A nanobody against a bacterial thiaminase-2/PQQC domain-containing protein

Target sequence: MYALLFAEPVLDRDVVRVGTREGIFSSPLIRACAHGDREAIRALLIGFWPFVQAFERAIDQRVGHLPLRPLVERFGQSRVKTFFSEARDAVREMKEEEGSHALLWVAGAKELGIDLNTDHYPQLSSIENLIQASTSEDPVEFFSWLAGVEYLAEELSAYLCHAPAFTRAFPSGRWIWGEAHNAHDHHGPSHLEIDEDLARAYHPSNDPEIVGATMTANIRRCIQLFDRAATQIQDTLAQSEKVS

Starting nanobody, numbered sequentially along the chain rather than by an antibody scheme: QVQLVESGGGSVQAGGSLRLSCAASGNISSFKTVGWFRQAPGKEREGVAALLIKYGVAYYADSVKGRFTVSLDNAKNTVYLQMNSLKPEDTALYYCAAAKYAKYEGLYEPEGYDYWGQGTQVTVSA

A model of the two together, with the target as the first chain:
Amino acid sequence: MYALLFAEPVLDRDVVRVGTREGIFSSPLIRACAHGDREAIRALLIGFWPFVQAFERAIDQRVGHLPLRPLVERFGQSRVKTFFSEARDAVREMKEEEGSHALLWVAGAKELGIDLNTDHYPQLSSIENLIQASTSEDPVEFFSWLAGVEYLAEELSAYLCHAPAFTRAFPSGRWIWGEAHNAHDHHGPSHLEIDEDLARAYHPSNDPEIVGATMTANIRRCIQLFDRAATQIQDTLAQSEKVS
Amino acid sequence: QVQLVESGGGSVQAGGSLRLSCAASGNISSFKTVGWFRQAPGKEREGVAALLIKYGVAYYADSVKGRFTVSLDNAKNTVYLQMNSLKPEDTALYYCAAAKYAKYEGLYEPEGYDYWGQGTQVTVSA
Repeated sequence: MYALLFAEPVLDRDVVRVGTREGIFSSPLIRACAHGDREAIRALLIGFWPFVQAFERAIDQRVGHLPLRPLVERFGQSRVKTFFSEARDAVREMKEEEGSHALLWVAGAKELGIDLNTDHYPQLSSIENLIQASTSEDPVEFFSWLAGVEYLAEELSAYLCHAPAFTRAFPSGRWIWGEAHNAHDHHGPSHLEIDEDLARAYHPSNDPEIVGATMTANIRRCIQLFDRAATQIQDTLAQSEKVS
Repeated sequence: QVQLVESGGGSVQAGGSLRLSCAASGNISSFKTVGWFRQAPGKEREGVAALLIKYGVAYYADSVKGRFTVSLDNAKNTVYLQMNSLKPEDTALYYCAAAKYAKYEGLYEPEGYDYWGQGTQVTVSA
């Protein structure tokens, strides 16, 4: 089980959560989903699916290429041998959980009779940007980005799963993908804690203010790319010509 | 070492029903996914159904959708495959399989599963 290297966080997590929540509340697409708008819910599930689908692979690609040298230089060879094994196991476990989460997205779409075949829909540049951002070769950027995605998933799911008009759209009365992101059955550090710890471990500075500023900037970029994707999804998929 | 044992196979006329059982020797909830596969003579093994254990969510291949149902009995440590409206094309050796990790890619592929039973024969006559 992964043990955190750092006892104290470098992020003000409450401030990050407020900023993430504000990004979500400013999205007309997400607000329409919360009010039970079926075209908005369909657009959400179709539009973000290529990112959800690609996210497991993006994590897997990066896990195999995590560099050892910066960690050995900072922590010494003996400590890195144990830590790196635990870090790889933790990131692999996160990847495998994201595979489960993709299946839950599919299950939710199937409850609503939604076809997720990407050949049937336009490719969205904003979604390609989200996918590309998930492939950073810089571990500080990568784990900061992962943290941003985890903050977004948590806040989005908390908002929508507690919106009765949204959950009633599903025959089961629940959105199981969102519930999986709200579960508190973790017995070790959260994905957010792991991402922050690894971003800090790889950051060349020991100054927590510099590390925190770097991570906050990357997380804000993640929120901005999500907002652009939600806007493009709404403009392209939710405002499509209605069948007459 | 977890062992999977299928049972409940047999012969039935088209339109009939059978229920297969997959009993695990260890704790079946330690797995993320249980899948059902079948292999007809001269054909490759194909996935027909899967269950994501933690969430109770089932998935079905198009050829069996609406006719087959997967369920779990935690108390008996057993996964079931209820097969209704059986067709001669359903004739095959049926296997259960389990995986420690869930994967979107390969849910219906044998390579996605770590543990296998020995199989139980289902024969559907016209």

All structures here were computed, and each change in binding reflects how a prediction rated the variant's interface, not a measurement.

1. With Y55T/K103V/L107Y, computed binding went far down. In the starting nanobody, Tyr55 of CDR2 lay against the target's Leu104, Ile176 and Ala180, while in CDR3 Lys103 grazed target Glu56 and Leu103, and Leu107 rested on that same leucine. The variant could not be placed reliably. Threonine may have been too short to cover the hydrophobic patch, or tyrosine too bulky to replace Leu107, but the three changes could not be separated.

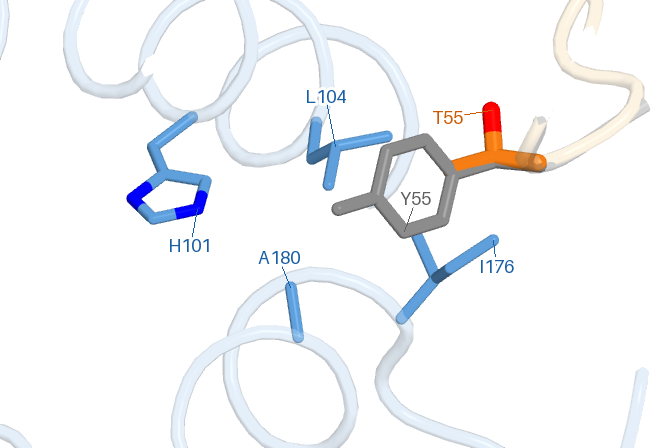
Y55T near target Leu104, Ile176 and Ala180, with the variant overlaid on the earlier pose; in the close-ups, old side chains are gray, new ones orange and target residues blue. Dashes in these pictures mark polar contacts in a single prediction; the discussion ignores those that don't recur across predictions.

2. V57I, in CDR2, left computed binding about level. The binder's Val57 had only brushed target Leu104, Ala107 and Ile176. Isoleucine, one carbon larger, settled against Ala107, but binder Tyr55 lost touch with target Ala180. One small hydrophobic contact seemed to have been traded for another, and the parent sequence stayed as it was.

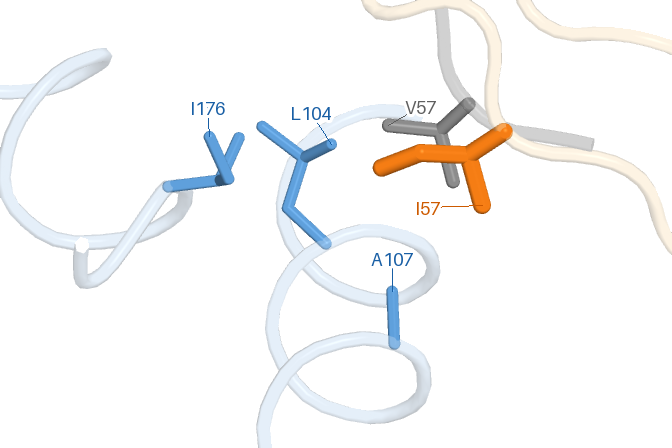
V57I beside target Leu104, Ala107 and Ile176.

3. The V57I/Y101S/K103Y variant scored above the starting nanobody and became the parent sequence. Binder Ile57 again met target Ala107, and Tyr55 again left Ala180. In CDR3, Ser101 only skimmed target Glu96, where Tyr101 had made firm contact, but the new Tyr103 spread across target Glu56, Lys95 and Glu96, which lysine had hardly engaged. A ring can cover the carbon stems of such charged side chains. Binder Ala102 also gained a backbone-to-backbone hydrogen bond with target Ser100, and binder Lys65 no longer sat near the like charge of target Lys110. Since V57I alone had made little difference, the CDR3 changes probably mattered, though neither could claim the gain by itself.

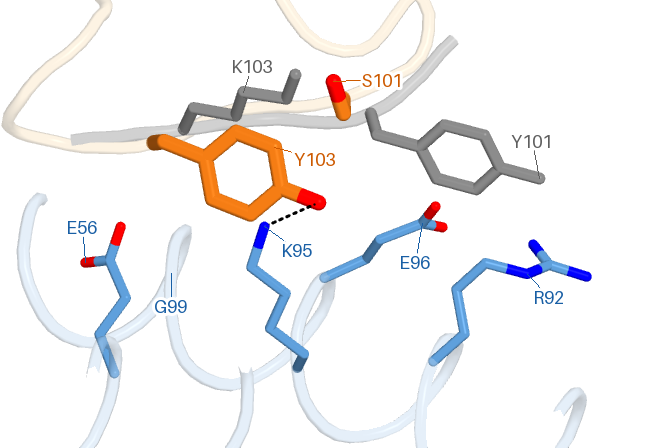
K103Y and Y101S with target Glu56, Lys95, Glu96 and Gly99.

4. A102V/Y104F/L107N was predicted to bind much worse than the new parent sequence. The binder's Tyr104 had nestled against target Trp49, Leu103 and Val106 and hydrogen-bonded to Asn117, and phenylalanine kept the ring without the hydroxyl. Valine added bulk where binder Ala102 bonded to the backbone of target Ser100, and asparagine put a polar group where Leu107 had met target Leu103. Any of these could have done harm, and no dependable complex emerged to tell them apart.

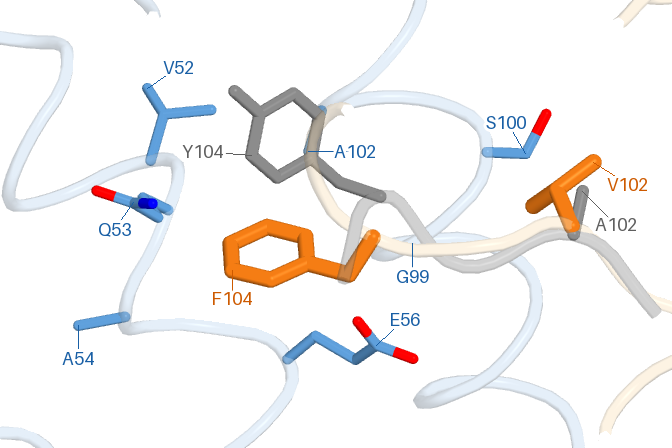
Y104F and A102V among target Gln53, Glu56, Gly99 and Ser100.

5. S101N/Y104Q/E105Y sent computed binding sharply down. Binder Ser101 had little contact to lose, but glutamine removed the ring of Tyr104 from its largely hydrophobic site, and tyrosine removed the charge with which Glu105 formed a salt bridge to target Arg57. Those two losses were plausible causes, although the variant's position on the target was too uncertain to show new contacts.

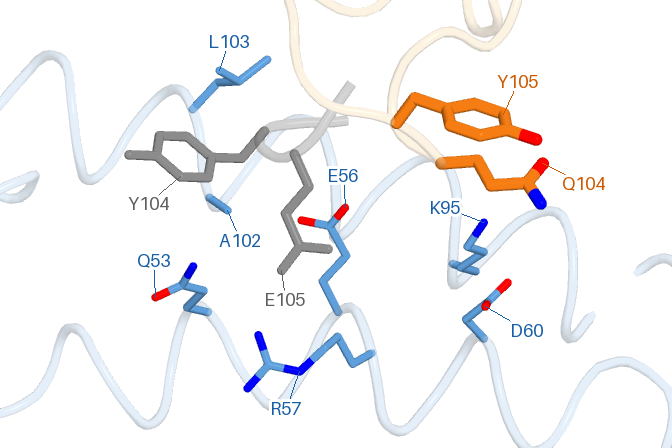
Y104Q and E105Y, overlaid on the earlier pose, near target Gln53, Glu56, Arg57 and Leu103.

6. Next came Y103P/Y104K, which scored far below the parent sequence. Both binder tyrosines were gone, one from target Glu56, Lys95 and Glu96, the other from Trp49, Leu103 and Val106. Proline restricts a loop's backbone, and lysine would bring a charge to a nonpolar surface. Either might explain why the prediction found no clear binding mode.

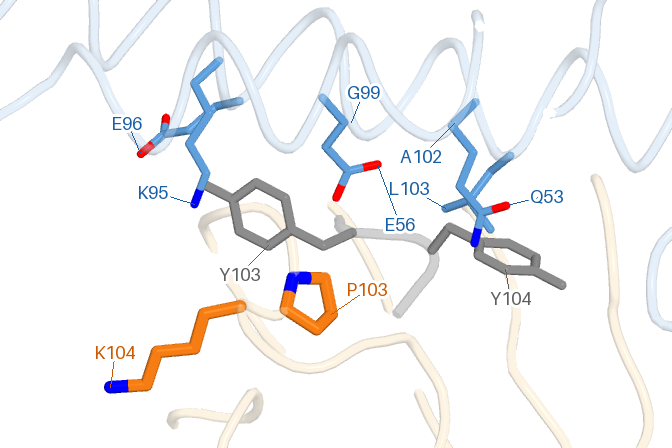
Y104K and Y103P, overlaid on the earlier pose, near target Gln53, Glu56, Glu96 and Leu103.

7. For Y108F, computed binding was essentially unchanged. Neither tyrosine nor phenylalanine at this CDR3 position kept steady contact with the target, so the hydroxyl appeared dispensable. The change was not carried forward.

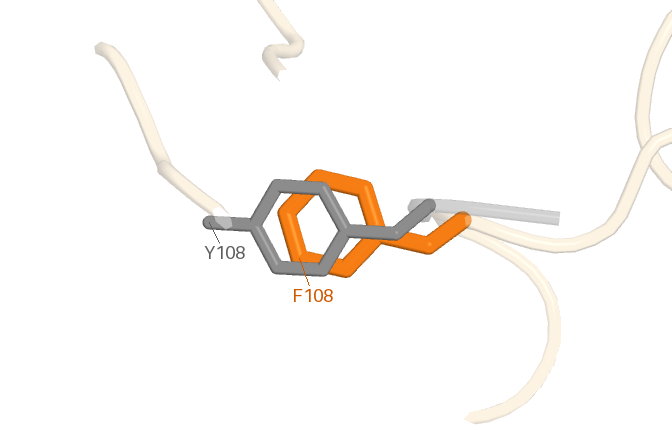
Y108F, with no target residue near enough to be drawn.

8. With T33V/S101R, computed binding went up, and both changes entered the parent sequence. Binder position 33, in CDR1, had no lasting target contact before or after. Arg101 lay along target Glu96, which serine had scarcely reached, while binder Tyr103 lost its contact with target Lys95. A long, positive side chain suits an acidic neighbor, although no salt bridge was seen. Arginine offered the more visible explanation, but Val33 could have helped indirectly.

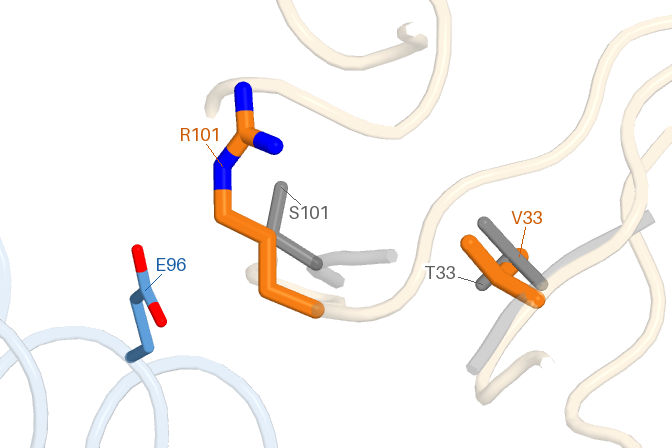
S101R and T33V, shown with target Glu96.

9. The single change Y104R was predicted to bind far worse. In the parent sequence, binder Tyr104 contacted target Trp49, Gln53, Leu103 and Val106; with arginine there, the nanobody had no convincing placement. Because nothing else had changed, the loss belonged to this position. Arginine is large and has a flat tip, but it is also flexible and charged, and it was probably a poor substitute for an aromatic ring on this mostly nonpolar patch.

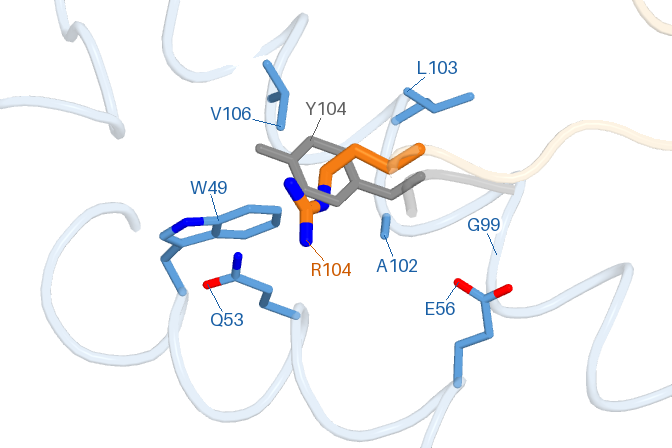
Y104R among target Trp49, Gln53, Leu103 and Val106.

10. Y104G/E105S/L107K also scored well below the parent sequence, by a large margin. Glycine stripped away the binder's Tyr104 side chain, serine could not keep the salt bridge from Glu105 to target Arg57, and lysine replaced the nonpolar Leu107 beside target Leu103. The complex could not be modelled with confidence, and the share of each change remained unknown.

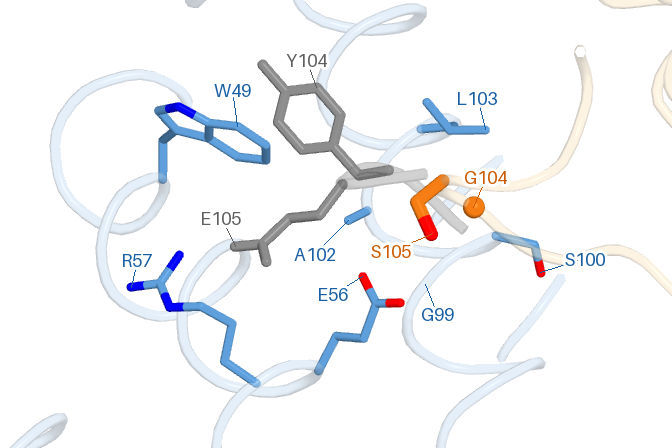
Y104G and E105S near target Trp49, Glu56, Arg57 and Leu103.

11. Under L52R/Y103W, computed binding dropped steeply. Leu52, in the binder's CDR2, had leaned on target Leu103, and binder Tyr103 had touched target Glu56 and Gly99. Arginine would put a charge into a leucine-to-leucine contact, while tryptophan would need more room against the target helix. Both were reasonable suspects, but the variant gave no trustworthy arrangement to inspect.

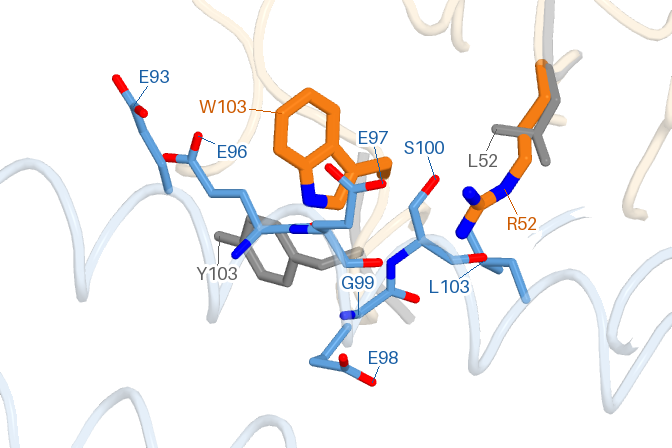
Y103W and L52R, overlaid on the earlier pose, near target Glu96, Gly99, Ser100 and Leu103.

12. E109K scored above the parent sequence and was carried forward. Neither the glutamate nor the lysine at this CDR3 position made steady contact with the target, so the contacts did not explain the gain. Reversing the charge might have affected the loop's shape or its long-range attraction to acidic target residues, but that was conjecture.

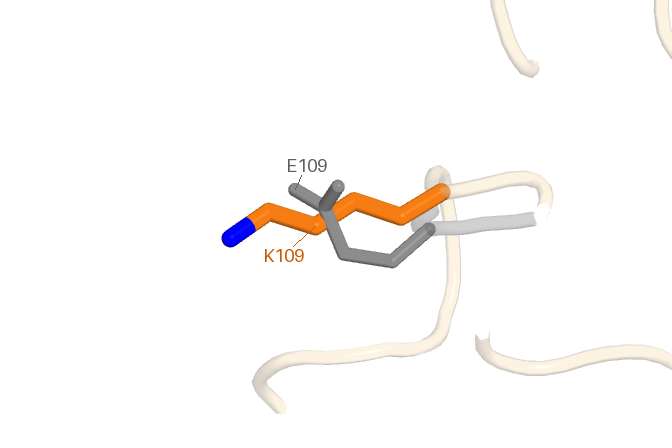
E109K, with no target residue within drawing range.

13. The I57T/Y103W variant was predicted to bind much worse, yet its contacts largely survived. Binder Thr57 still met target Ala107, Trp103 kept the tyrosine's contact with target Gly99 and added Glu56, and binder Tyr55 regained target Ala180. These contacts did not account for the drop. Tryptophan at 103 had now appeared in two poorly scoring variants, but never alone, and the more polar threonine could equally have been responsible here.

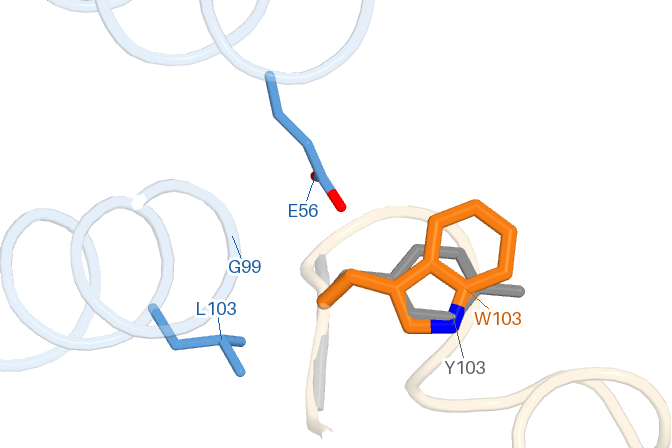
Y103W beside target Glu56, Gly99 and Leu103.

14. Y55L/Y104Q took computed binding a long way down. Binder Tyr55 had covered target Leu104 and Ile176, and Tyr104 had occupied the site by Trp49 and Val106, with a hydrogen bond from its backbone to target Glu56. Neither replacement held any steady contact. The nanobody shifted on the target, and the links from binder Arg101 to target Glu96 and from binder Ala102 to target Ser100 disappeared too. This suggested that one or both rings held the surrounding interface in place.

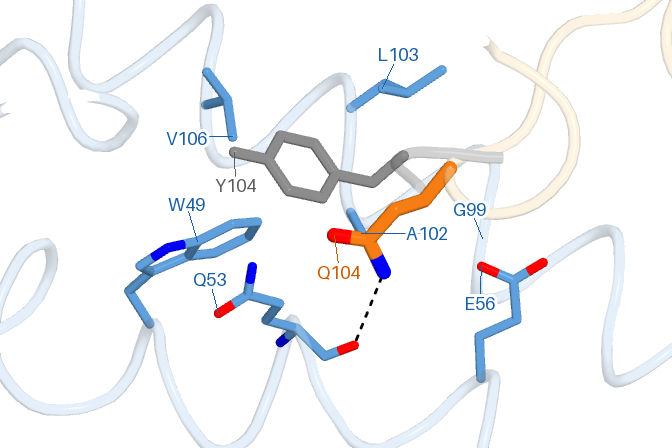
Y104Q with target Trp49, Gln53, Glu56, Leu103 and Val106.

15. With R101S/L107I, the variant scored below the parent sequence. Binder Ser101 still contacted target Glu96, and Ile107 still contacted target Leu103, so no lost partner explained the decline. The result fitted a preference for arginine over serine near Glu96, as variant 8 had suggested, but isoleucine's different branching might also have suited the target leucine less well.

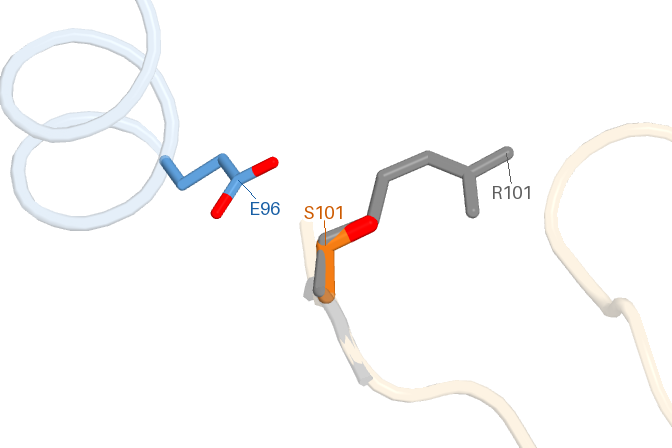
R101S next to target Glu96.

16. Y103M made no appreciable difference to computed binding. Binder Tyr103 had been resting on target Gly99, whereas the flexible methionine reached Glu56, Lys95 and Glu96 as well. An aromatic ring thus seemed unnecessary here, and touching more of the target did not in itself raise the score. The parent sequence kept its tyrosine.

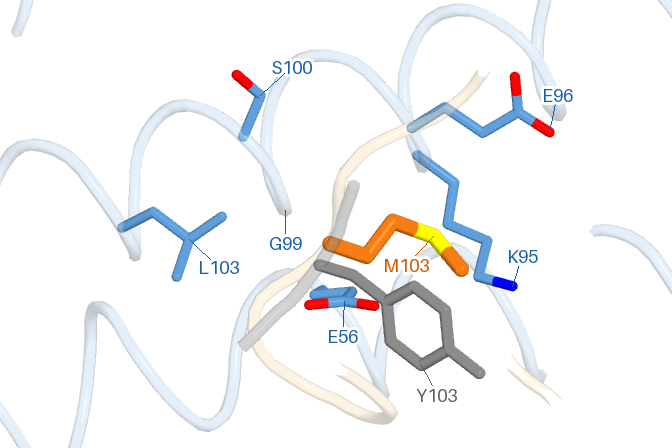
Y103M among target Glu56, Lys95, Glu96 and Gly99.

17. Y59N/A102L/Y104Q scored far below the parent sequence. In CDR2, binder Tyr59 had hydrogen-bonded to the backbone of target Leu103 and lain against Leu103 and Val106, a reach that the short asparagine was unlikely to match. Leucine may have crowded the close approach of binder Ala102 to target Ser100, and glutamine again removed the Tyr104 ring. With no well-defined complex, the blame could not be divided.

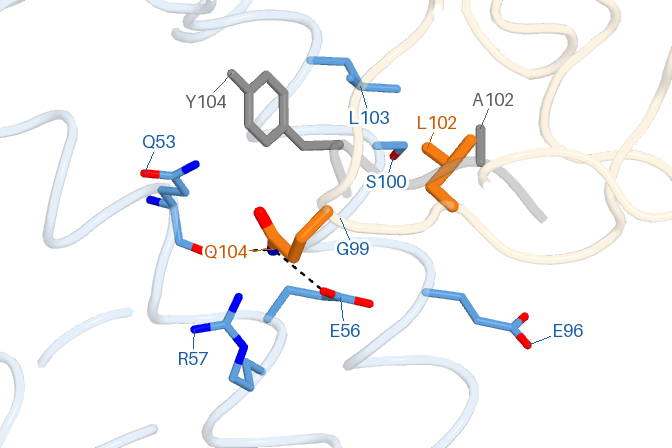
Y104Q and A102L near target Gln53, Glu56, Ser100 and Leu103.

The best design was the one reached in variant 12. It differed from the starting nanobody by T33V/V57I/Y101R/K103Y/E109K, had a confidently modelled interface, and was predicted to bind far better.

Final sequence: QVQLVESGGGSVQAGGSLRLSCAASGNISSFKVVGWFRQAPGKEREGVAALLIKYGIAYYADSVKGRFTVSLDNAKNTVYLQMNSLKPEDTALYYCAAAKRAYYEGLYKPEGYDYWGQGTQVTVSA

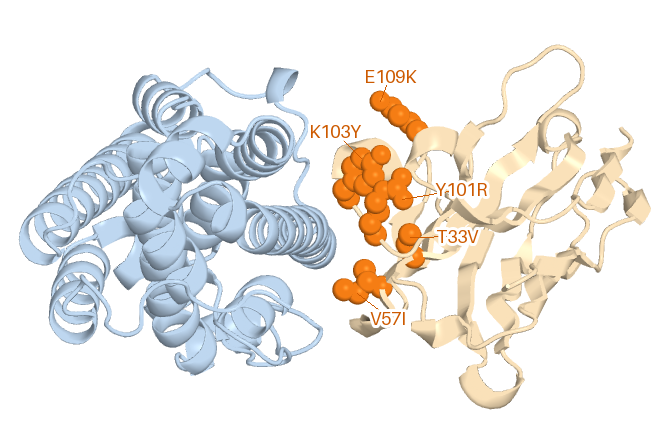
The whole final complex, with the target pale blue, the binder pale orange and the side chains that differ from the start as orange spheres.

Taken together, the predictions favored a binder that covered the hydrophobic helical surface around target Leu103. The clearest requirement was at binder position 104, where tyrosine met target Trp49, Gln53, Leu103 and Val106. Every variant that replaced it scored far lower, although only arginine was tested alone. The favored design also surrounded target Leu103 with Leu52, Tyr59 and Leu107, and used Tyr55 to cover target Leu104 and Ile176. Aromatic or aliphatic side chains seemed to suit these positions, as did valine or isoleucine at binder position 57, near target Ala107.

Around that core, the best-scoring design kept a small Ala102 with its backbone bonded to target Ser100, an acidic Glu105 paired with target Arg57, a basic Lys54 paired with target Asp185, and Arg101 beside target Glu96. Support for these came from contacts or combined changes rather than single substitutions. Binder position 103 accepted tyrosine or methionine, and lysine scored above glutamate at 109 without touching the target. The predictions argued for avoiding charged or small polar residues in the hydrophobic core and, more tentatively, extra bulk at binder position 102, tryptophan or proline at 103, and loss of the negative charge at 105.